Scientist: The target is erythropoietin, the hormone that drives red blood cell production. Its sequence is MGCAEGCSFRENITVPDTKVNFHAWKRMEVEQQALDVWQGLALLSEGILRGQALLANSSQMSETLQLHVDKAISGLRSLTSLLRALESQKEATSLPDAAASAVPLRTFTVDTLCKFFRIYSNFLRGKLKLYTREACRTGDR

The starting binder is this nanobody: QLQLVESGGGLVQAGGSMRLSCAASRNILIYQMGWHRQAPGKQRELVAKIGLLDTDYADSVKGRFTISRDNTKNTVYLQMNSLKVEDTAVYYCAAENVFGGQTYWGQGTQVTVSS

The predicted pose of the binder on its target:
Amino acid sequence: MGCAEGCSFRENITVPDTKVNFHAWKRMEVEQQALDVWQGLALLSEGILRGQALLANSSQMSETLQLHVDKAISGLRSLTSLLRALESQKEATSLPDAAASAVPLRTFTVDTLCKFFRIYSNFLRGKLKLYTREACRTGDR
Amino acid sequence: QLQLVESGGGLVQAGGSMRLSCAASRNILIYQMGWHRQAPGKQRELVAKIGLLDTDYADSVKGRFTISRDNTKNTVYLQMNSLKVEDTAVYYCAAENVFGGQTYWGQGTQVTVSS
Repeated sequence: MGCAEGCSFRENITVPDTKVNFHAWKRMEVEQQALDVWQGLALLSEGILRGQALLANSSQMSETLQLHVDKAISGLRSLTSLLRALESQKEATSLPDAAASAVPLRTFTVDTLCKFFRIYSNFLRGKLKLYTREACRTGDR
Repeated sequence: QLQLVESGGGLVQAGGSMRLSCAASRNILIYQMGWHRQAPGKQRELVAKIGLLDTDYADSVKGRFTISRDNTKNTVYLQMNSLKVEDTAVYYCAAENVFGGQTYWGQGTQVTVSS
């Protein structure tokens, strides 16, 4: 690790709740699953950019750690592009804006870059993996 | 329904700067946000758009205008520098759901660049 306390931020950064209740997830409409995943990607995208900005002039940010941040940004960019491509292959029916506005997003805060990367990793292995696996099986049919 | 309210327009001399703001009535996480403009007698044209990690600009404004977003304030900005008379238009904020659907528009704010 390239920083004393995992690269502490001078202010908290909002991150998505990554816990997944599998039975509750399966009962969600596919459109709601897509919204939930997108909102998580949005918070992680905003969070990594904010975290980078908070540490930009910090001696805590090593060159190696900066490369990990750059890789995460590139990965998030690729994931958002992929999700948009998957949704563009569906019928012209889109998610209702009312449903998007009515569902509160559960969030937490983190105060270090290491905690942020843990949340990012958990999101990839949890909600994102569940969503992409289901979307690929539906597409194969 | 998402409501968008623009502010910051007005009169400015050529070569000057102006910043437009667009306040949204709820979070904008699922929206690609943008600014469009319509000069008198012309069709509405895209000026700039911003997603989560990407921006895009019309060729006529590249290097002069900067779009940004603050999701914690549900607000999008357009910083306009080196303004030209041909930038005179009504500027509209727009929000497009990233999964498709209708585009939401603000009422517009007038920008007038005088020589």

Where does it sit?

Colleague: On a mostly helical face that includes the target's Trp38, Ala42 and Arg77, beside a loop carrying Asp97. Numbering runs sequentially along each chain, not by an antibody scheme. Every structure and outcome here is a computed prediction, with no lab measurement behind it.

Scientist: What does tyrosine in place of the binder's Val98, in CDR3, do?

Colleague: It is predicted to be neutral. Valine rests against the target's Trp38, and tyrosine also reaches Arg84. However, binder Leu29 loses its backbone hydrogen bond to Trp38, so gains and losses may cancel. The start remains the running best.

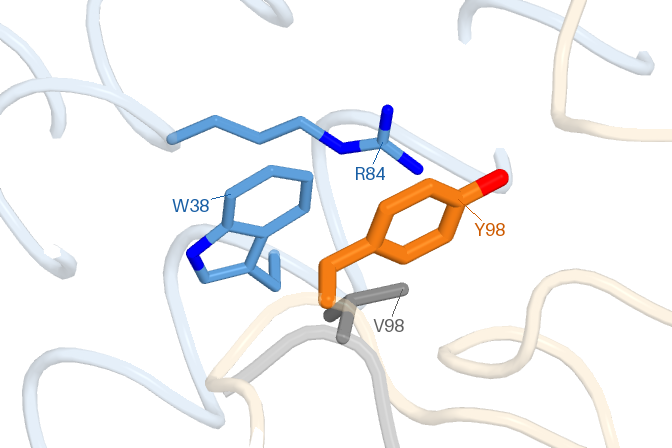
Tyrosine (orange) in place of Val98 (gray), with target Trp38 and Arg84 in blue. The close-ups each come from a single predicted structure, whose polar contacts are dashed; the text follows the consensus of the predictions, so the two can differ.

Scientist: And lysine in place of Leu52, in CDR2?

Colleague: That is predicted to be strongly deleterious. Leucine lies against the target's Trp38 and Ala42, while the mutant cannot be placed reliably. This nonpolar patch probably cannot accommodate a buried charge.

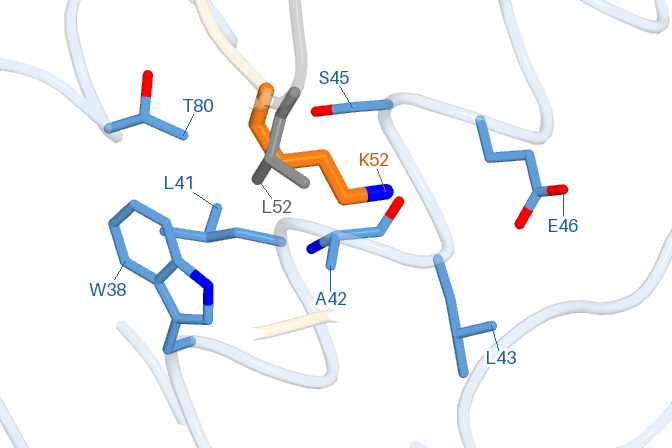
Lysine in place of Leu52, overlaid on the earlier pose near target Trp38, Leu41 and Ala42.

Scientist: What about histidine in place of Ile30, in CDR1?

Colleague: The prediction is neutral. Histidine keeps isoleucine's contacts with target Leu35 and Ala100 but loses Trp38, so that particular contact seems dispensable.

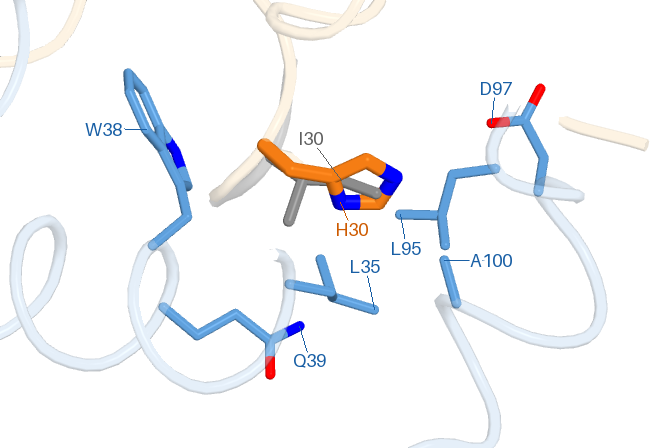
Histidine in place of Ile30, with target Leu35, Trp38 and Ala100.

Scientist: Next door, tyrosine in place of Leu29?

Colleague: Also predicted to be neutral. Tyrosine preserves the backbone hydrogen bond to target Trp38 and the packing against Ala42 and Leu43, and adds Gln39. There appears to be room for a ring, though binder Tyr104 loses its hydrogen bond to target Asp97.

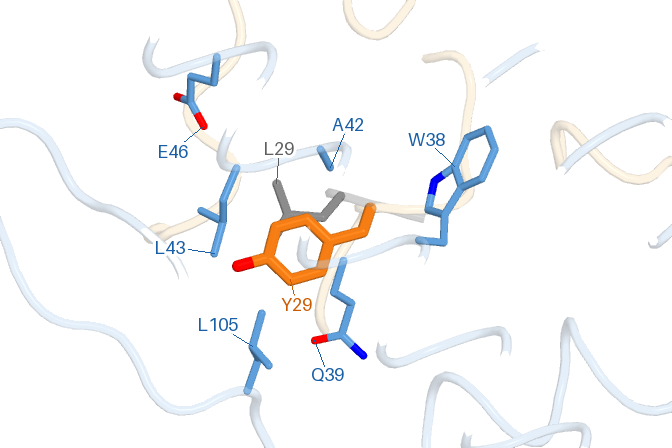
Tyrosine in place of Leu29, with target Trp38, Gln39, Ala42 and Leu43.

Scientist: How about histidine in place of Leu53, in CDR2, with threonine in place of Gly101, in CDR3?

Colleague: The pair is predicted to be strongly deleterious, leaving no dependable pose. Leu53 nestles among the target's Ser45, Leu49, Leu76 and Arg77, with a backbone hydrogen bond to Arg77, whereas Gly101 only grazes target Ser94. A polar ring may fit the leucine's niche poorly, but the two effects cannot be separated.

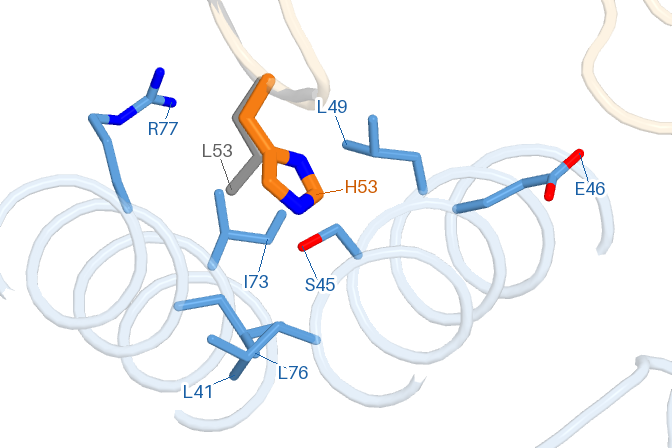
Histidine in place of Leu53, overlaid on the earlier pose near target Leu49, Leu76 and Arg77.

Scientist: And lysine in place of Leu53, with tyrosine in place of Phe99, in CDR3?

Colleague: This mutant is likewise predicted to be strongly deleterious, and its placement is uncertain. Lysine would bring a positive charge near the target's Leu49 and Arg77. Tyrosine would add a hydroxyl where phenylalanine meets target Ala34, Leu35, Trp38 and Glu87. Either could contribute.

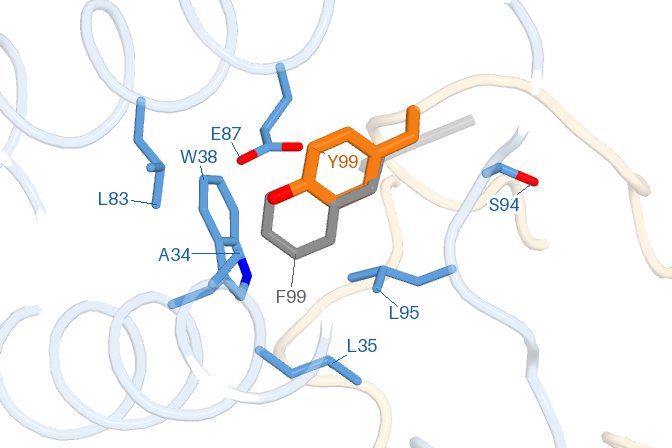
Tyrosine in place of Phe99, overlaid on the earlier pose near target Ala34, Leu35, Trp38 and Glu87.

Scientist: What of valine in place of Leu53, with serine in place of Gly100, in CDR3?

Colleague: Together they are predicted to be neutral, so neither is kept. Valine stays against target Ser45, Leu49 and Arg77, but gives up Leu76 and the backbone hydrogen bond. Serine makes no lasting contact. A new salt bridge from binder Asp54 to target Arg77 may offer some compensation.

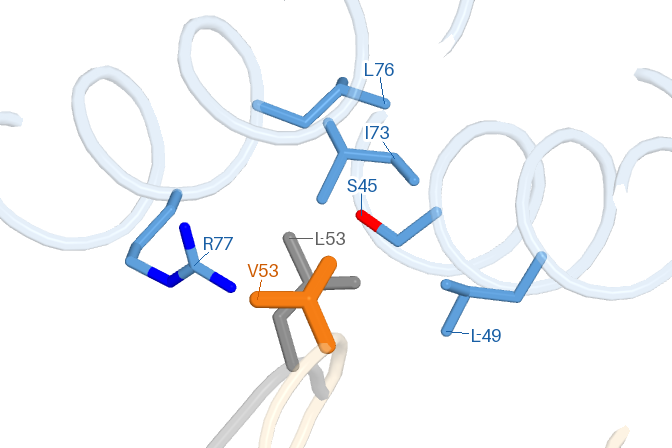
Valine in place of Leu53, with target Ser45, Leu49, Leu76 and Arg77.

Scientist: How do glycine in place of Tyr31, in CDR1, and glutamine in place of Asp54, in CDR2, fare?

Colleague: They are predicted to be deleterious as a pair, and the binder sits differently. Tyrosine's hydrogen bond to target Asp97 disappears. Glutamine merely brushes target Glu46 and Arg50, while the aspartate has no stable partner in the running best. The lost bond or a looser CDR1 could matter, but neither mutation is isolated.

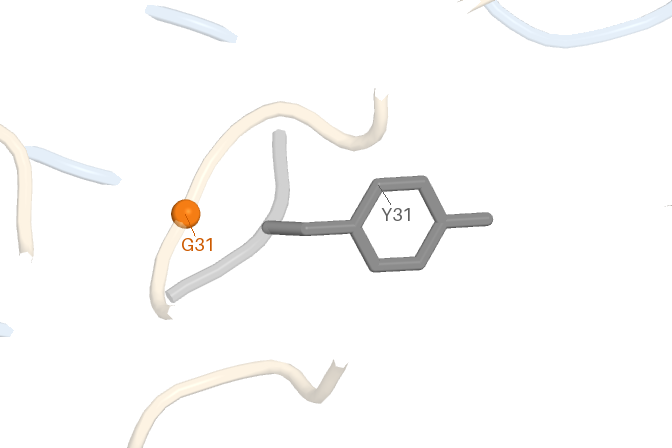
Glycine in place of Tyr31, with the old binder overlaid on the new pose.

Scientist: And tryptophan in place of Ile30, with methionine in place of Val98?

Colleague: That combination is predicted to be neutral. Both larger side chains still touch target Trp38. Tryptophan also reaches target Gln39 and Ala99, and methionine gains a backbone hydrogen bond to Arg84. Perhaps offsetting this, the binder's Tyr31 and Asn97 lose their hydrogen bonds to the target's Asp97.

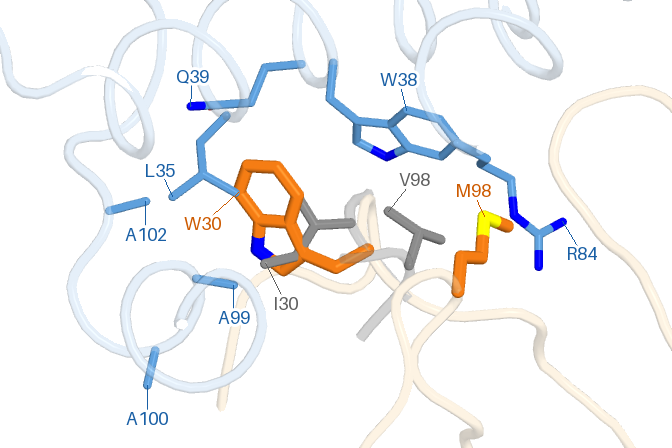
Tryptophan in place of Ile30 and methionine in place of Val98, with target Trp38, Gln39 and Arg84.

Scientist: What does serine in place of Gly100 do alone?

Colleague: It is predicted to be beneficial, and this mutant becomes the running best. The contacts don't explain why: glycine skims target Ser94, serine has no steady partner, and binder Ile30 and Phe99 both leave target Leu35. Serine may restrain the loop. Since its pairing with valine at position 53 is neutral, that valine probably carries a cost.

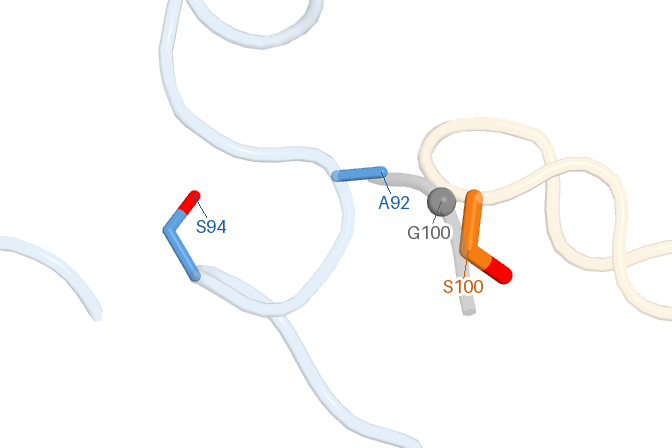
Serine in place of Gly100, with target Ala92 and Ser94.

Scientist: On that background, what about serine in place of Asn27, in CDR1?

Colleague: The mutation is predicted to be deleterious. Asparagine's faint contact with target Gln39 goes, as does the packing of binder Leu29 against target Leu105 and binder Tyr31 against target Asp97. Asparagine may help position its neighbours.

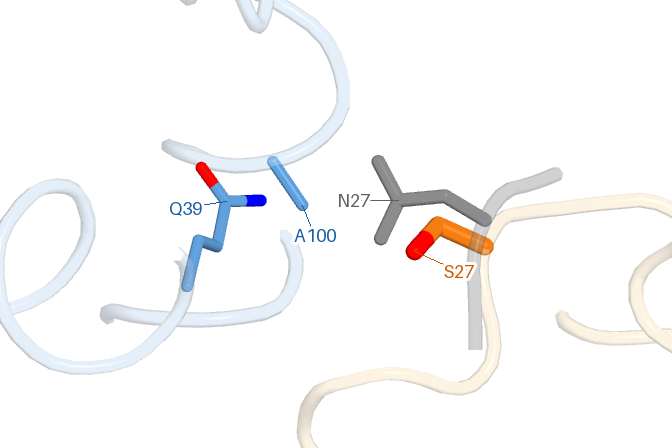
Serine in place of Asn27, with target Gln39 and Ala100.

Scientist: And histidine in place of Asn27, with aspartate in place of Ser100?

Colleague: This pair is predicted to be strongly deleterious, with no trustworthy pose. Neither original residue makes much contact, so altered loop shape or the added charge might be responsible.

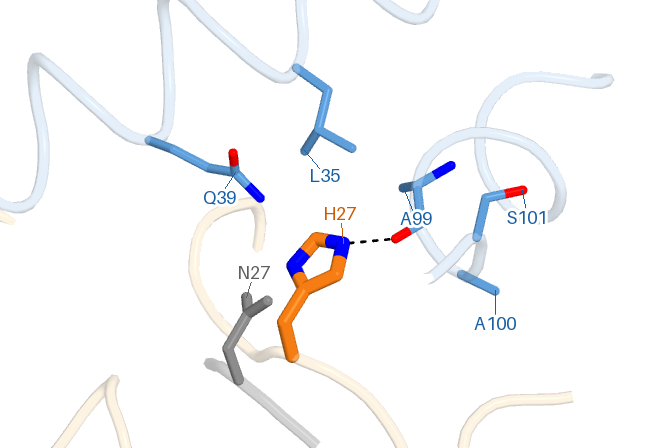
Histidine in place of Asn27, with target Gln39, Ala100 and Ser101.

Scientist: What about tryptophan in place of Asn27?

Colleague: It is predicted to be deleterious. Tryptophan presses more fully against target Gln39, but binder Leu29 again loses target Leu105, and the binder's framework Asn71 loses a backbone hydrogen bond to target Glu46. With smaller and larger replacements both faring worse, asparagine's role is plausibly structural.

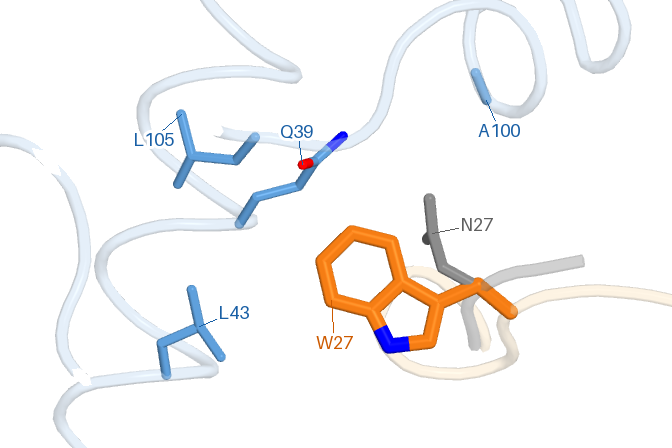
Tryptophan in place of Asn27, with target Gln39, Leu43 and Leu105.

Scientist: How does valine in place of Leu29 compare?

Colleague: The predicted effect is deleterious. The backbone hydrogen bond to target Trp38 survives, but leucine's packing against Gln39, Ala42, Leu43 and Leu105 vanishes. Valine seems too short to span a gap that leucine and tyrosine both bridge.

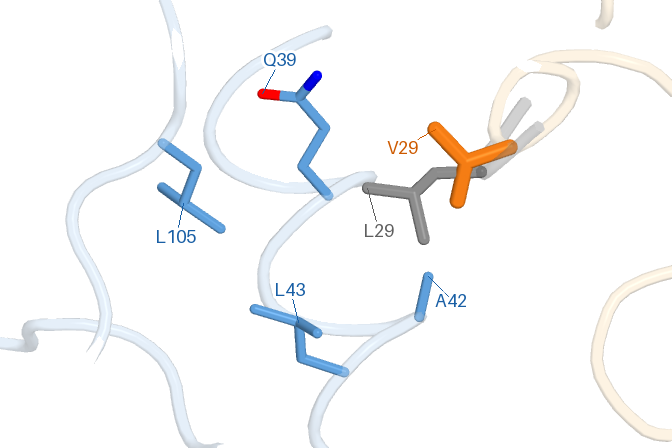
Valine in place of Leu29, with target Gln39, Ala42, Leu43 and Leu105.

Scientist: And arginine in place of Leu53?

Colleague: That is predicted to be strongly deleterious. Arginine leaves the niche by target Leu49, Leu76 and Arg77, and instead makes hydrogen bonds with Thr14 and Glu46. The pose shifts, and binder Leu29 loses its bond to target Trp38. As the histidine and lysine mutants also suggest, the niche seems to need a nonpolar occupant.

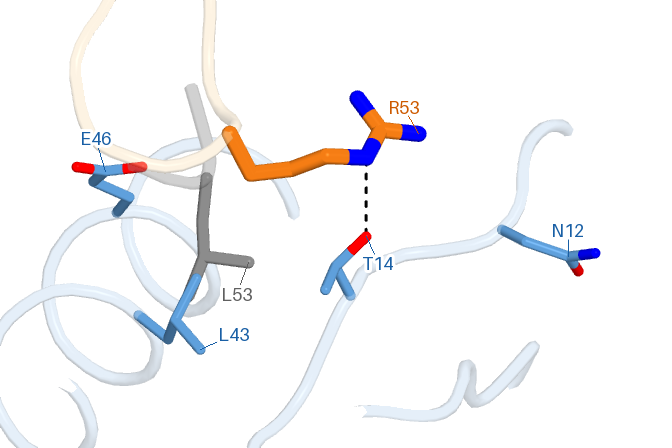
Arginine in place of Leu53 near target Thr14 and Glu46, with the old binder overlaid on the new pose.

Scientist: What about methionine in place of Phe99?

Colleague: It is predicted to be beneficial and joins Ser100 in the running best. With Ser100 present, phenylalanine contacts target Trp38, Arg84, Glu87 and Leu95, whereas methionine settles against Ala34, Leu35 and Trp38. Its flexible chain may follow that nonpolar surface better. Binder Asp54 also gains a salt bridge to target Arg77, although binder Leu29 loses its backbone hydrogen bond.

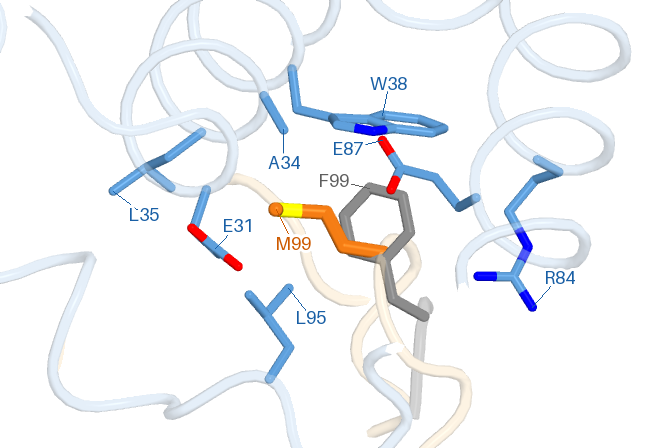
Methionine in place of Phe99, with target Ala34, Leu35, Trp38 and Arg84.

Scientist: And phenylalanine in place of Leu52, with tryptophan in place of Tyr104, in CDR3?

Colleague: Together they are predicted to be beneficial, and both are kept. Phenylalanine touches target Trp38, Leu41 and Ala42 just as leucine does, perhaps filling the space more completely. Tryptophan still lies against target Asp97, without tyrosine's hydrogen bond. Neither mutation can be credited alone.

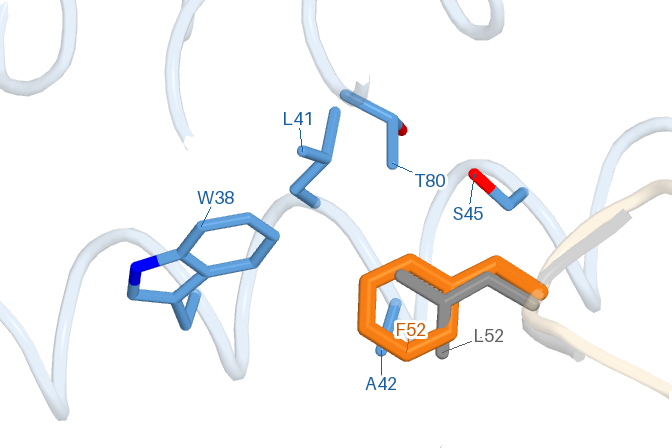
Phenylalanine in place of Leu52, with target Trp38, Leu41 and Ala42.

Scientist: Which design ranks highest overall?

Colleague: The one carrying Phe52, Met99, Ser100 and Trp104, which is predicted to be far better than the start: QLQLVESGGGLVQAGGSMRLSCAASRNILIYQMGWHRQAPGKQRELVAKIGFLDTDYADSVKGRFTISRDNTKNTVYLQMNSLKVEDTAVYYCAAENVMSGQTWWGQGTQVTVSS

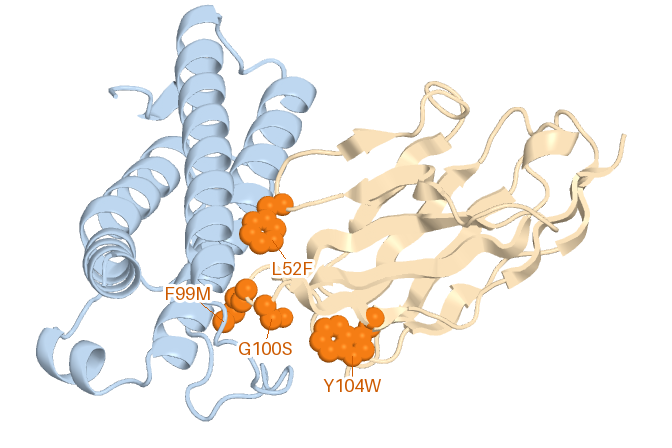
The final complex, with the target pale blue, the binder pale orange and the side chains that differ from the start as orange spheres.

Scientist: So what does this target want from a binder?

Colleague: The predictions favor nonpolar packing around the target's Trp38 and Ala42. On the binder, that means a side chain with leucine's reach at 29, leucine or phenylalanine at 52, and methionine at 99, while positions 30 and 98 tolerate larger residues. Leucine at 53 fills the neighbouring niche by target Leu49 and Leu76.

Polar contacts surround that core in the best model. Binder Tyr31 and Asn97 hydrogen-bond to target Asp97, with binder Trp104 resting against it. Binder Asp54 pairs with target Arg77, and binder Gln32 and Glu96 engage target Arg84.

The predictions also favor the binder's Asn27 and Ser100, despite their scant contact. They argue against shortening position 29 and, most clearly, against positive charge at 52 or 53.